Fitting a nanobody to a bacterial DUF86 protein

This site on a bacterial DUF86 domain-containing protein posed a problem of mixed chemistry. Its largely helical surface set greasy side chains among charged ones, many of them aspartates. A binder had to cover the former without stripping water from the latter and leaving them unpartnered.

Target sequence: MSHNPKVCFFDALTACEYIIEFTAGISFEQYLGDPKTRFAVERQFEILGEALNRIKKLSPELLNDVTDWQDIILFRNIVIHAYDRLNDGIVFDSAINDVPRLAEELKAILNILTEK

Starting nanobody: QVQLVESGGGLVQAGGSLRLSCAASGATDSLRIMTWFRQAPGKEREFVAAVWLDYDAITYLPSVKGRFTISRDNAKNTVYLQMSSLKPEDTAVYYCGGKLKDGSGFLLSADYWGQGTQVTVSS

The two are predicted to dock like this:
């Protein structure tokens, strides 16, 4: 477990980058027919939510620049942890429409934390 | 450009049922997710249920799953929350939220909010 918020932000960004990579150029129909990709994406959302939850516990003020971070943690707890097959549309929608913007936010925060 | 109006709240005895409605008007084609939230006095706003309009996918807060059902009528641009087996702890103001296709933030936030409708469950 990391006690360093910078490492937690790096972990969150890395998870976002995997989600983007794993869903690049595929349709929802292709996603539904590929359980390996679905499980991998779901795992990355779990890592993302856990990383943000750790930042919340360590230095919650650093989350002020992460849009809707509470909802990202909620997403993990309600959607991913439920392991409901009806969630595939929710997970894919978030991967395509929300994760790229989140990744840009996380990059910006990491740049600030690295520069001093 | 989107207006959300809740209705259907009221006073009901424990074990009873209510059906909430959220009528959307304006630029409703721009909506991606419609969500029910609730807020009890002195507590933070809590997610209850959501529907992803493009995928017709639905999720619930675990404590209401099996008791609450979200549904929609696309012809009326209306989302419903059928609440059954109501408990005193369900007492809250219930808010409808709408998330835009190009909105900011993560998927369970809202860009537009209704005025809220009070639900009171007596013992």
């Amino acid at each position: 477990m990391s006690h360093n918020p910078k490492v937690c932000f790096f972990d969150a960004l890395t998870a976002c980058e995997y989600i983007i990579e794993f869903t690049a150029g595929i349709s929802f129909e292709q996603y539904l027919g590929d359980p390996k990709t679905r499980f991998a994406v779901e795992r990355q959302f779990e890592i993302l939510g856990e990383a943000l939850n750790r930042i919340k516990k360590l230095s919650p003020e650093l989350l002020n620049d992460v849009t809707d971070w509470q909802d990202i943690i909620l997403f993990r707890n309600i959607v991913i942890h439920a392991y409901d097959r009806l969630n595939d549309g929710i997970v894919f929608d978030s991967a395509i429409n929300d994760v790229p913007r989140l990744a840009e936010e996380l990059k910006a925060i990491l740049n600030i934390l690295t520069e001093k | 450009q989107v207006q959300l109006v809740e209705s259907g709240g009221g006073l009901v005895q424990a074990g009873g049922s209510l059906r909430l409605s959220c009528a959307a008007s304006g630029a409703t084609d721009s909506l991606r997710i419609m969500t029910w939230f609730r807020q009890a006095p002195g507590k933070e706003r809590e997610f209850v249920a959501a529907v992803w309009l493009d995928y017709d996918a639905i999720t619930y807060l675990p404590s209401v799953k099996g008791r609450f059902t979200i549904s929609r009528d696309n012809a009326k641009n209306t989302v419903y929350l059928q609440m059954s087996s109501l408990k005193p702890e369900d007492t809250a103001v219930y808010y409808c939220g709408g998330k835009l296709k190009d909105g900011s933030g993560f998927l369970l936030s809202a860009d537009y909010w209704g005025q809220g409708t009070q639900v009171t469950v007596s013992s």

Numbering runs sequentially along each chain, rather than by an antibody scheme. Each mutant was built from and compared with the best design so far, the parent sequence. All structures and binding outcomes here were computed, not measured.

Mutant 1. Y55R with L108K was expected to weaken binding sharply. In the parent sequence, Y55 in CDR2 lay against the target's F28, G89, F92 and D93, while L108 in CDR3 touched its D71 and L74. The mutant had no reliable pose. Putting charges against partly greasy surfaces may have been costly, but neither swap was tested alone.

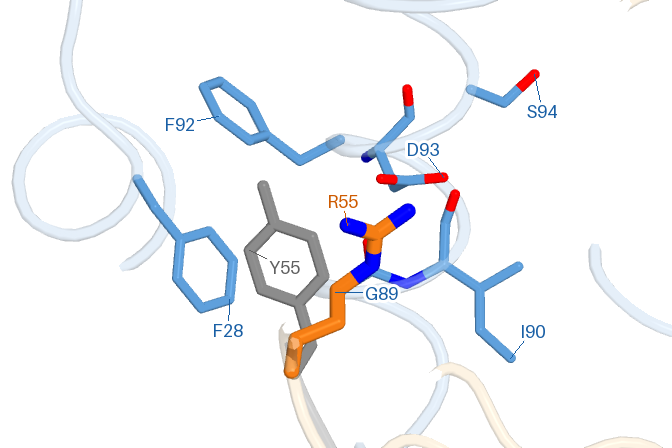
Y55R laid onto the earlier design's pose near target F28, F92 and D93, with the old side chain gray, the new one orange and target residues blue. These views use one predicted model apiece and draw its polar contacts as dashes; the text goes by what most predictions agree on, which may be fewer bonds.

Mutant 2. The binder was altered by D54N, I58T and S104Y. Its predicted grip tightened greatly. In CDR3, S104 had only grazed the target, whereas Y104 settled against target T67, D98, R101 and L102. In CDR2, position 54 still had no steady contact and position 58 remained peripheral. The broad tyrosine ring seemed the likeliest contributor, though it was not isolated. All three swaps entered the parent sequence.

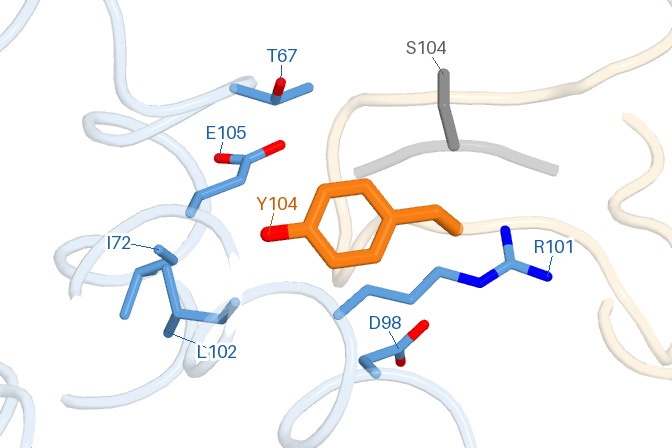
S104Y beside target T67, D98, R101 and L102.

Mutant 3. With W52N and L108N made, recognition of the target was predicted to improve. In CDR2, N52 kept the tryptophan's hydrogen bond to target D93 but gave up its contact with I90. N108 kept a backbone hydrogen bond to target D71 while shedding the leucine's packing on D71 and L74. Elsewhere, binder A57 gained contact with target G89, T59 reached target V79, and T58 paired backbones with target L86. Smaller side chains perhaps let CDR2 settle closer. Both swaps were kept.

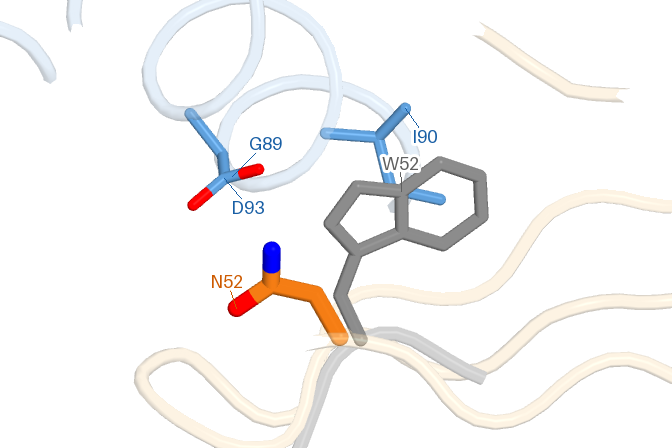
W52N near target G89, I90 and D93.

Mutant 4. Next came S109R, in CDR3. It left predicted binding about the same. The serine had hardly touched target D68 and D71, and the arginine formed a salt bridge with D68. However, binder F106 and L107 lost their backbone hydrogen bonds to D71, which may have cancelled the gain. The parent sequence kept its serine.

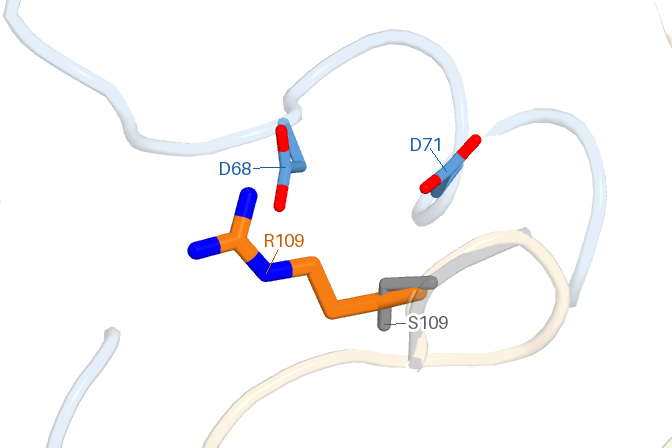
S109R beside target D68 and D71.

Mutant 5. G105Y with F106I was expected to weaken binding severely. In the parent's CDR3, the G105 backbone hydrogen-bonded to target D98, and the F106 ring nestled among target I72, F75, S94, D98 and V99. No dependable pose emerged for the mutant. Crowding at 105 and poorer filling at 106 were both plausible causes, and the pair was dropped.

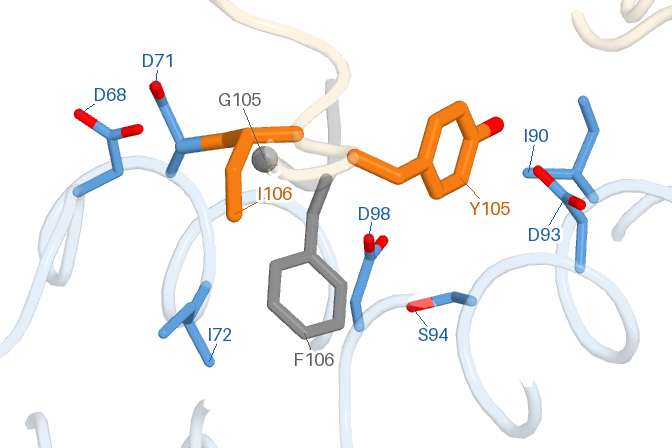
G105Y and F106I near target I72, S94 and D98.

Mutant 6. The binder was altered by L107F. Its modelled grip loosened considerably. This CDR3 leucine had covered target L74, F75, I78 and V79 and made a backbone hydrogen bond to D71. Phenylalanine touched only F75 and I90, and binder G105 and F106 lost backbone hydrogen bonds too, despite some new contacts nearby. The rigid ring apparently fitted this greasy patch less well than the branched leucine, which stayed.

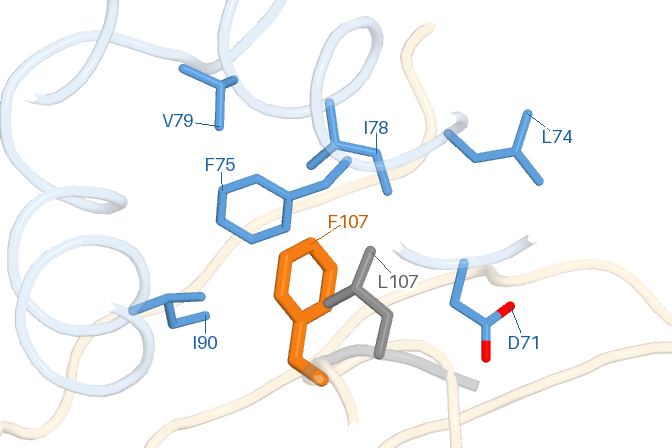
L107F among target L74, F75, I78, V79 and I90.

Mutant 7. With R32Y and D102Y made, recognition was predicted to deteriorate badly. R32 in CDR1 had formed salt bridges with target D93 and D98, and the backbone of D102 in CDR3 had hydrogen-bonded to target R101. The mutant could not be placed with confidence and was set aside. Tyrosine could not supply the arginine's positive charge, a likely cost, though D102Y may also have mattered.

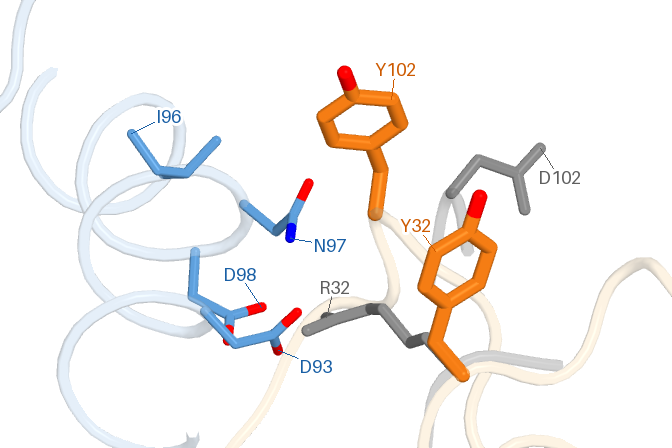
R32Y and D102Y laid onto the earlier design's pose near target D93, N97 and D98.

Mutant 8. Consider A57V, in CDR2. It hurt predicted binding greatly. The alanine's methyl group had rested on target G89 and I90, and with valine no convincing pose was found. A helix can be approached very closely at a glycine, so there was probably no room for a branched side chain. Alanine remained.

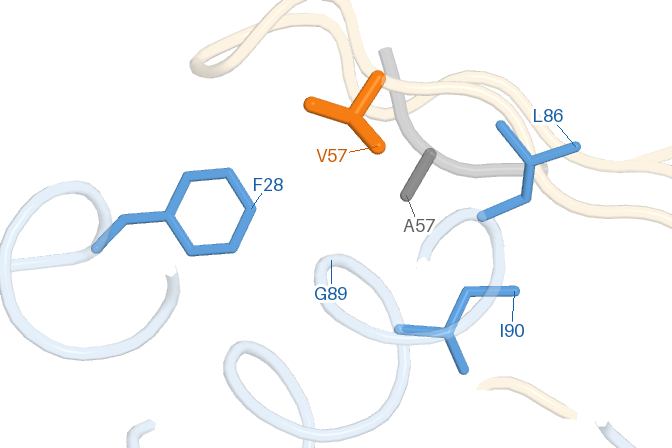
A57V beside target L86, G89 and I90.

Mutant 9. G105N was expected to weaken binding drastically. The glycine had hydrogen-bonded through its backbone to target D98, while the asparagine mutant had no trustworthy pose. Asparagine could in principle make that same bond, so the trouble more likely lay in its bulk or in a loop shape that needed glycine's flexibility. The swap was discarded.

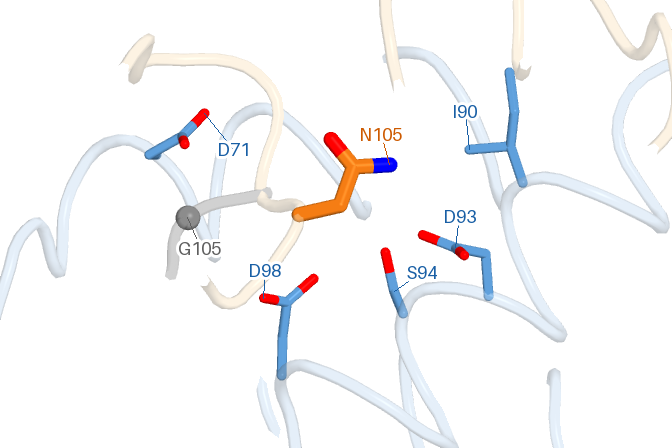
G105N laid onto the earlier design's pose near target D93, S94 and D98.

Mutant 10. The binder was altered by A57I, T58V and N108K. Its predicted grip became far looser, with no reliable pose. In the parent sequence, A57 had touched target G89 and I90, while T58 and N108 had made backbone hydrogen bonds to target L86 and D71, respectively. Since valine alone had been too costly at 57, the larger isoleucine was a reasonable suspect, but the other swaps could not be cleared. None was kept.

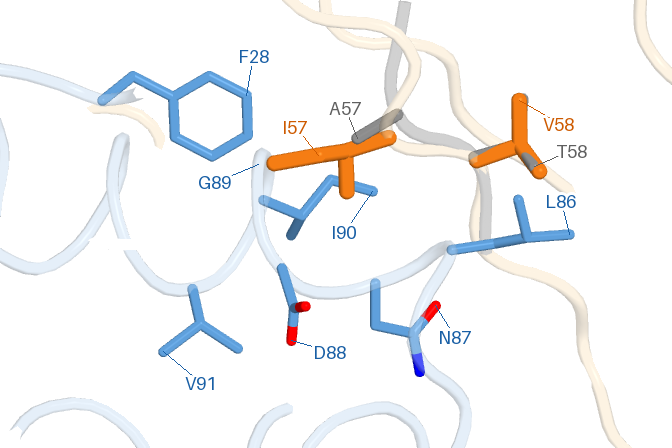
A57I and T58V laid onto the earlier design's pose near target L86, G89 and I90.

Mutant 11. With I33R made in CDR1, recognition was predicted to improve. The isoleucine had brushed target D93, and the arginine merely brushed D98. Binder N54 gained a hydrogen bond to target D93, but T58 and L107 lost backbone bonds and F106 lost contact with target V99. The contacts did not clearly explain the gain, although extra positive charge near the aspartates may have helped. R33 joined the parent sequence.

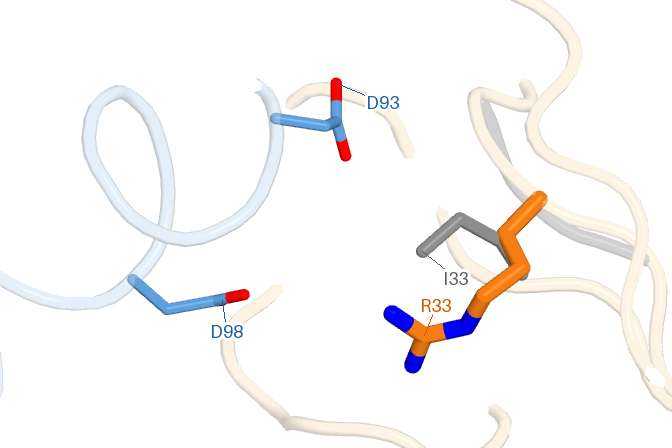
I33R near target D93 and D98.

Mutant 12. Now take G105R. It did great harm to predicted binding. The glycine's backbone bond to target D98 gave way to a complex too uncertain to interpret. Even a charge complementary to that aspartate did not make a side chain acceptable here, again suggesting a limit of space or backbone shape. Glycine stayed.

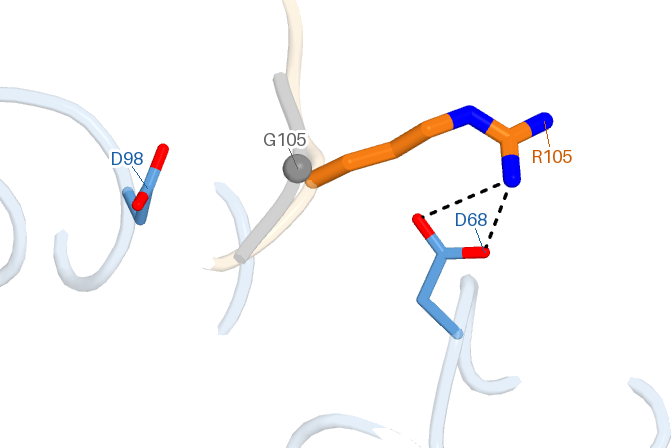
G105R near target D68 and D98.

Mutant 13. F106I on its own was expected to weaken binding substantially. Phenylalanine had touched target D71, I72, F75, S94 and D98, but isoleucine reached only F75 and D98. CDR2 contacts shifted as well, with N54 losing its hydrogen bond to target D93. Being hydrophobic was apparently not enough to fill this pocket, and the ring was retained.

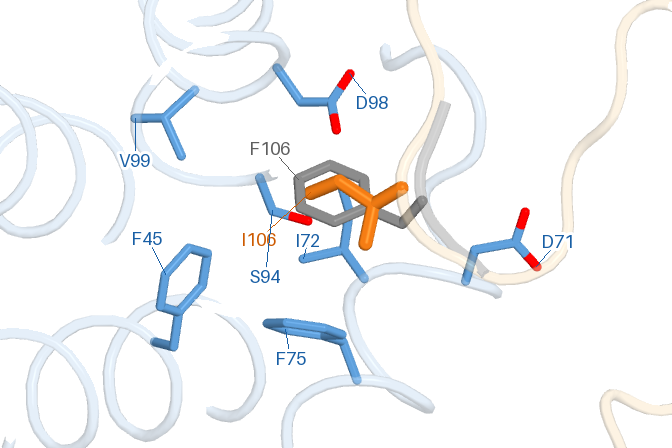
F106I among target D71, I72, F75, S94 and D98.

Mutant 14. The binder was altered by R32K. Its computed grip slackened dramatically. Arginine had bridged target D93 and D98 while lying against N97, and lysine yielded no credible pose. Because the charge was unchanged, the result pointed to arginine's reach and its flat guanidinium group, which can donate hydrogen bonds in several directions. R32 stayed.

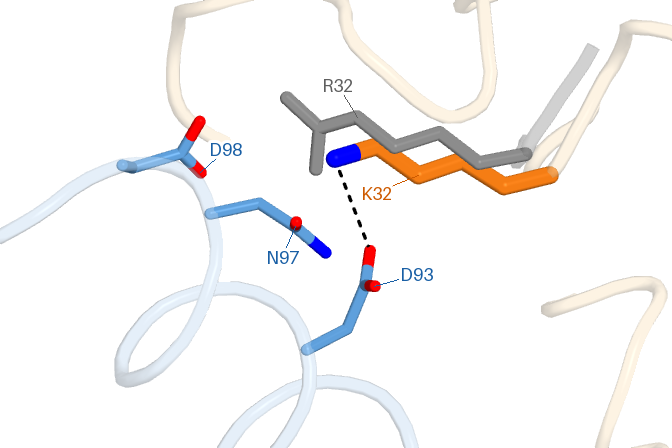
R32K beside target D93, N97 and D98.

Mutant 15. With N52W, Y104G and N108Q made, recognition was predicted to deteriorate steeply. W52 regained contact with target I90, and Q108 added hydrogen bonds to target D71. G104, however, only skimmed the surface where tyrosine had covered target T67, D98, R101 and L102. Binder N54, Y55 and A57 each lost a contact too. Removing the tyrosine plausibly mattered, but the swaps could not be separated, and all were dropped.

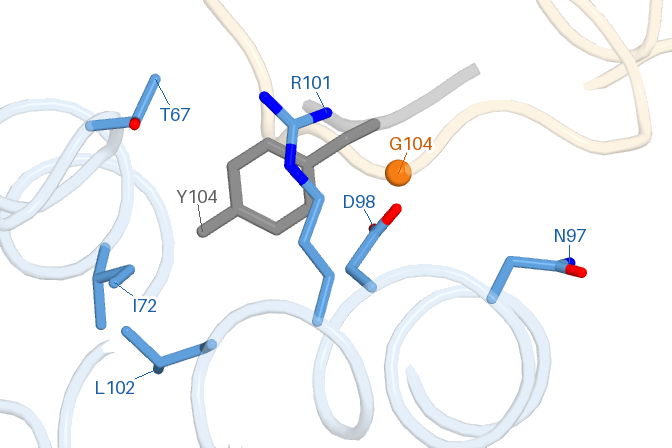
Y104G near target T67, D98, R101 and L102.

Mutant 16. Consider F106Y with L107W. The pair hurt predicted binding severely and left no dependable pose. F106 had occupied the pocket by target I72 and F75, and L107 had covered target F75, I78 and V79. An added hydroxyl may have suited that pocket poorly, while tryptophan repeated the aromatic bulk already unfavorable at 107. The parent sequence was unchanged.

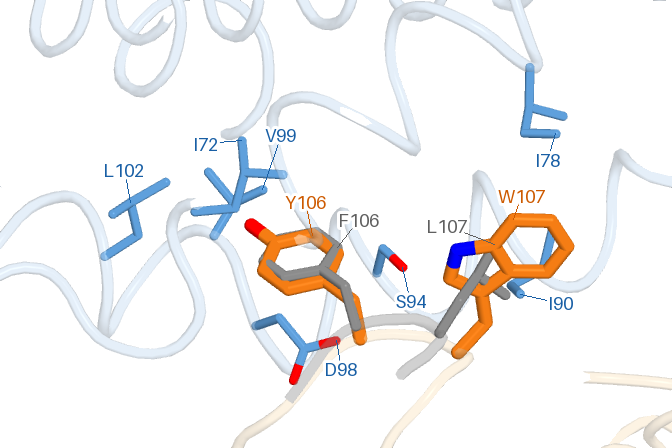
F106Y and L107W near target I72, I78, S94 and D98.

Mutant 17. N54R, Y55L and G105N together were expected to weaken binding heavily. The parent had hydrogen bonds from N54 to target D93 and from G105 to target D98, with Y55 spread over target F28, G89, F92 and D93. No convincing pose remained. G105N had already been very costly alone, so this discarded mutant revealed little about the CDR2 swaps.

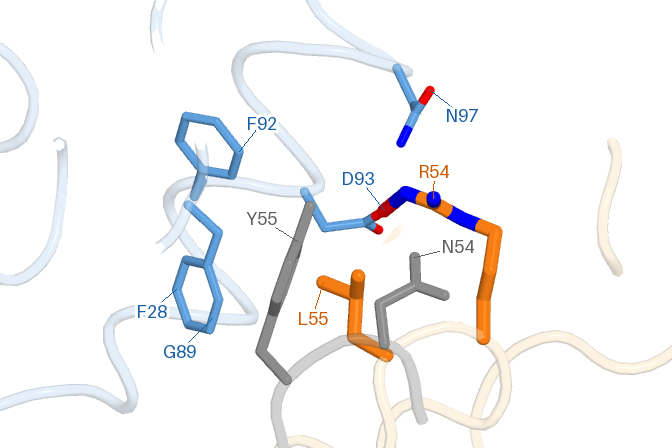
N54R and Y55L near target F28, F92 and D93.

The best design overall was mutant 11, carrying I33R, W52N, D54N, I58T, S104Y and L108N. It was predicted to bind far better than the start, with a confidently modelled interface.

Final nanobody: QVQLVESGGGLVQAGGSLRLSCAASGATDSLRRMTWFRQAPGKEREFVAAVNLNYDATTYLPSVKGRFTISRDNAKNTVYLQMSSLKPEDTAVYYCGGKLKDGYGFLNSADYWGQGTQVTVSS

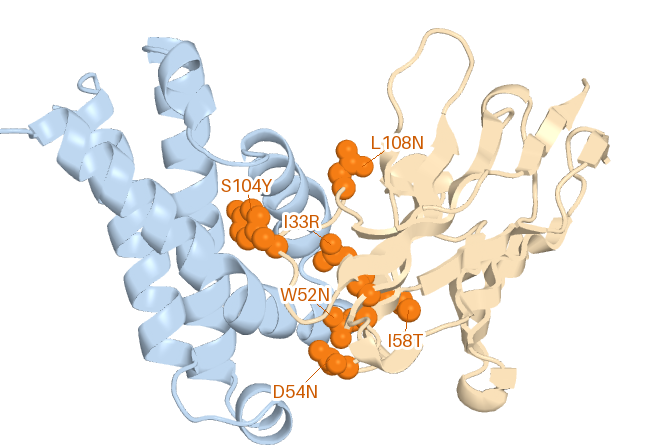
The final complex, with the target pale blue, the binder pale orange and side chains that differ from the start as orange spheres.

The predictions favored a closely fitted CDR3, with glycine at 105 beside target D98, phenylalanine at 106 in the pocket by target I72 and F75, and leucine at 107 over target F75, I78 and V79. Tyrosine at 104, covering target R101 and L102, was also favored, though only ever tested alongside other swaps.

At target D93 and D98, they favored arginine specifically at binder position 32, with another nearby at 33. In CDR2, alanine at 57 suited the close approach to target G89 and I90. On less direct evidence, the preferred design also held asparagines at 52 and 54 facing target D93, tyrosine at 55 against target F28 and F92, and asparagine at 108 by target D71. Framework contacts, including K65's salt bridge to target D84, completed the interface but went untested.

The predictions argued against side chains at 105, extra bulk at 57, aromatic rings at 107, isoleucine at 106 and lysine at 32. Positive charge was no general remedy for this acidic site, and was favored only where the shape also appeared to fit.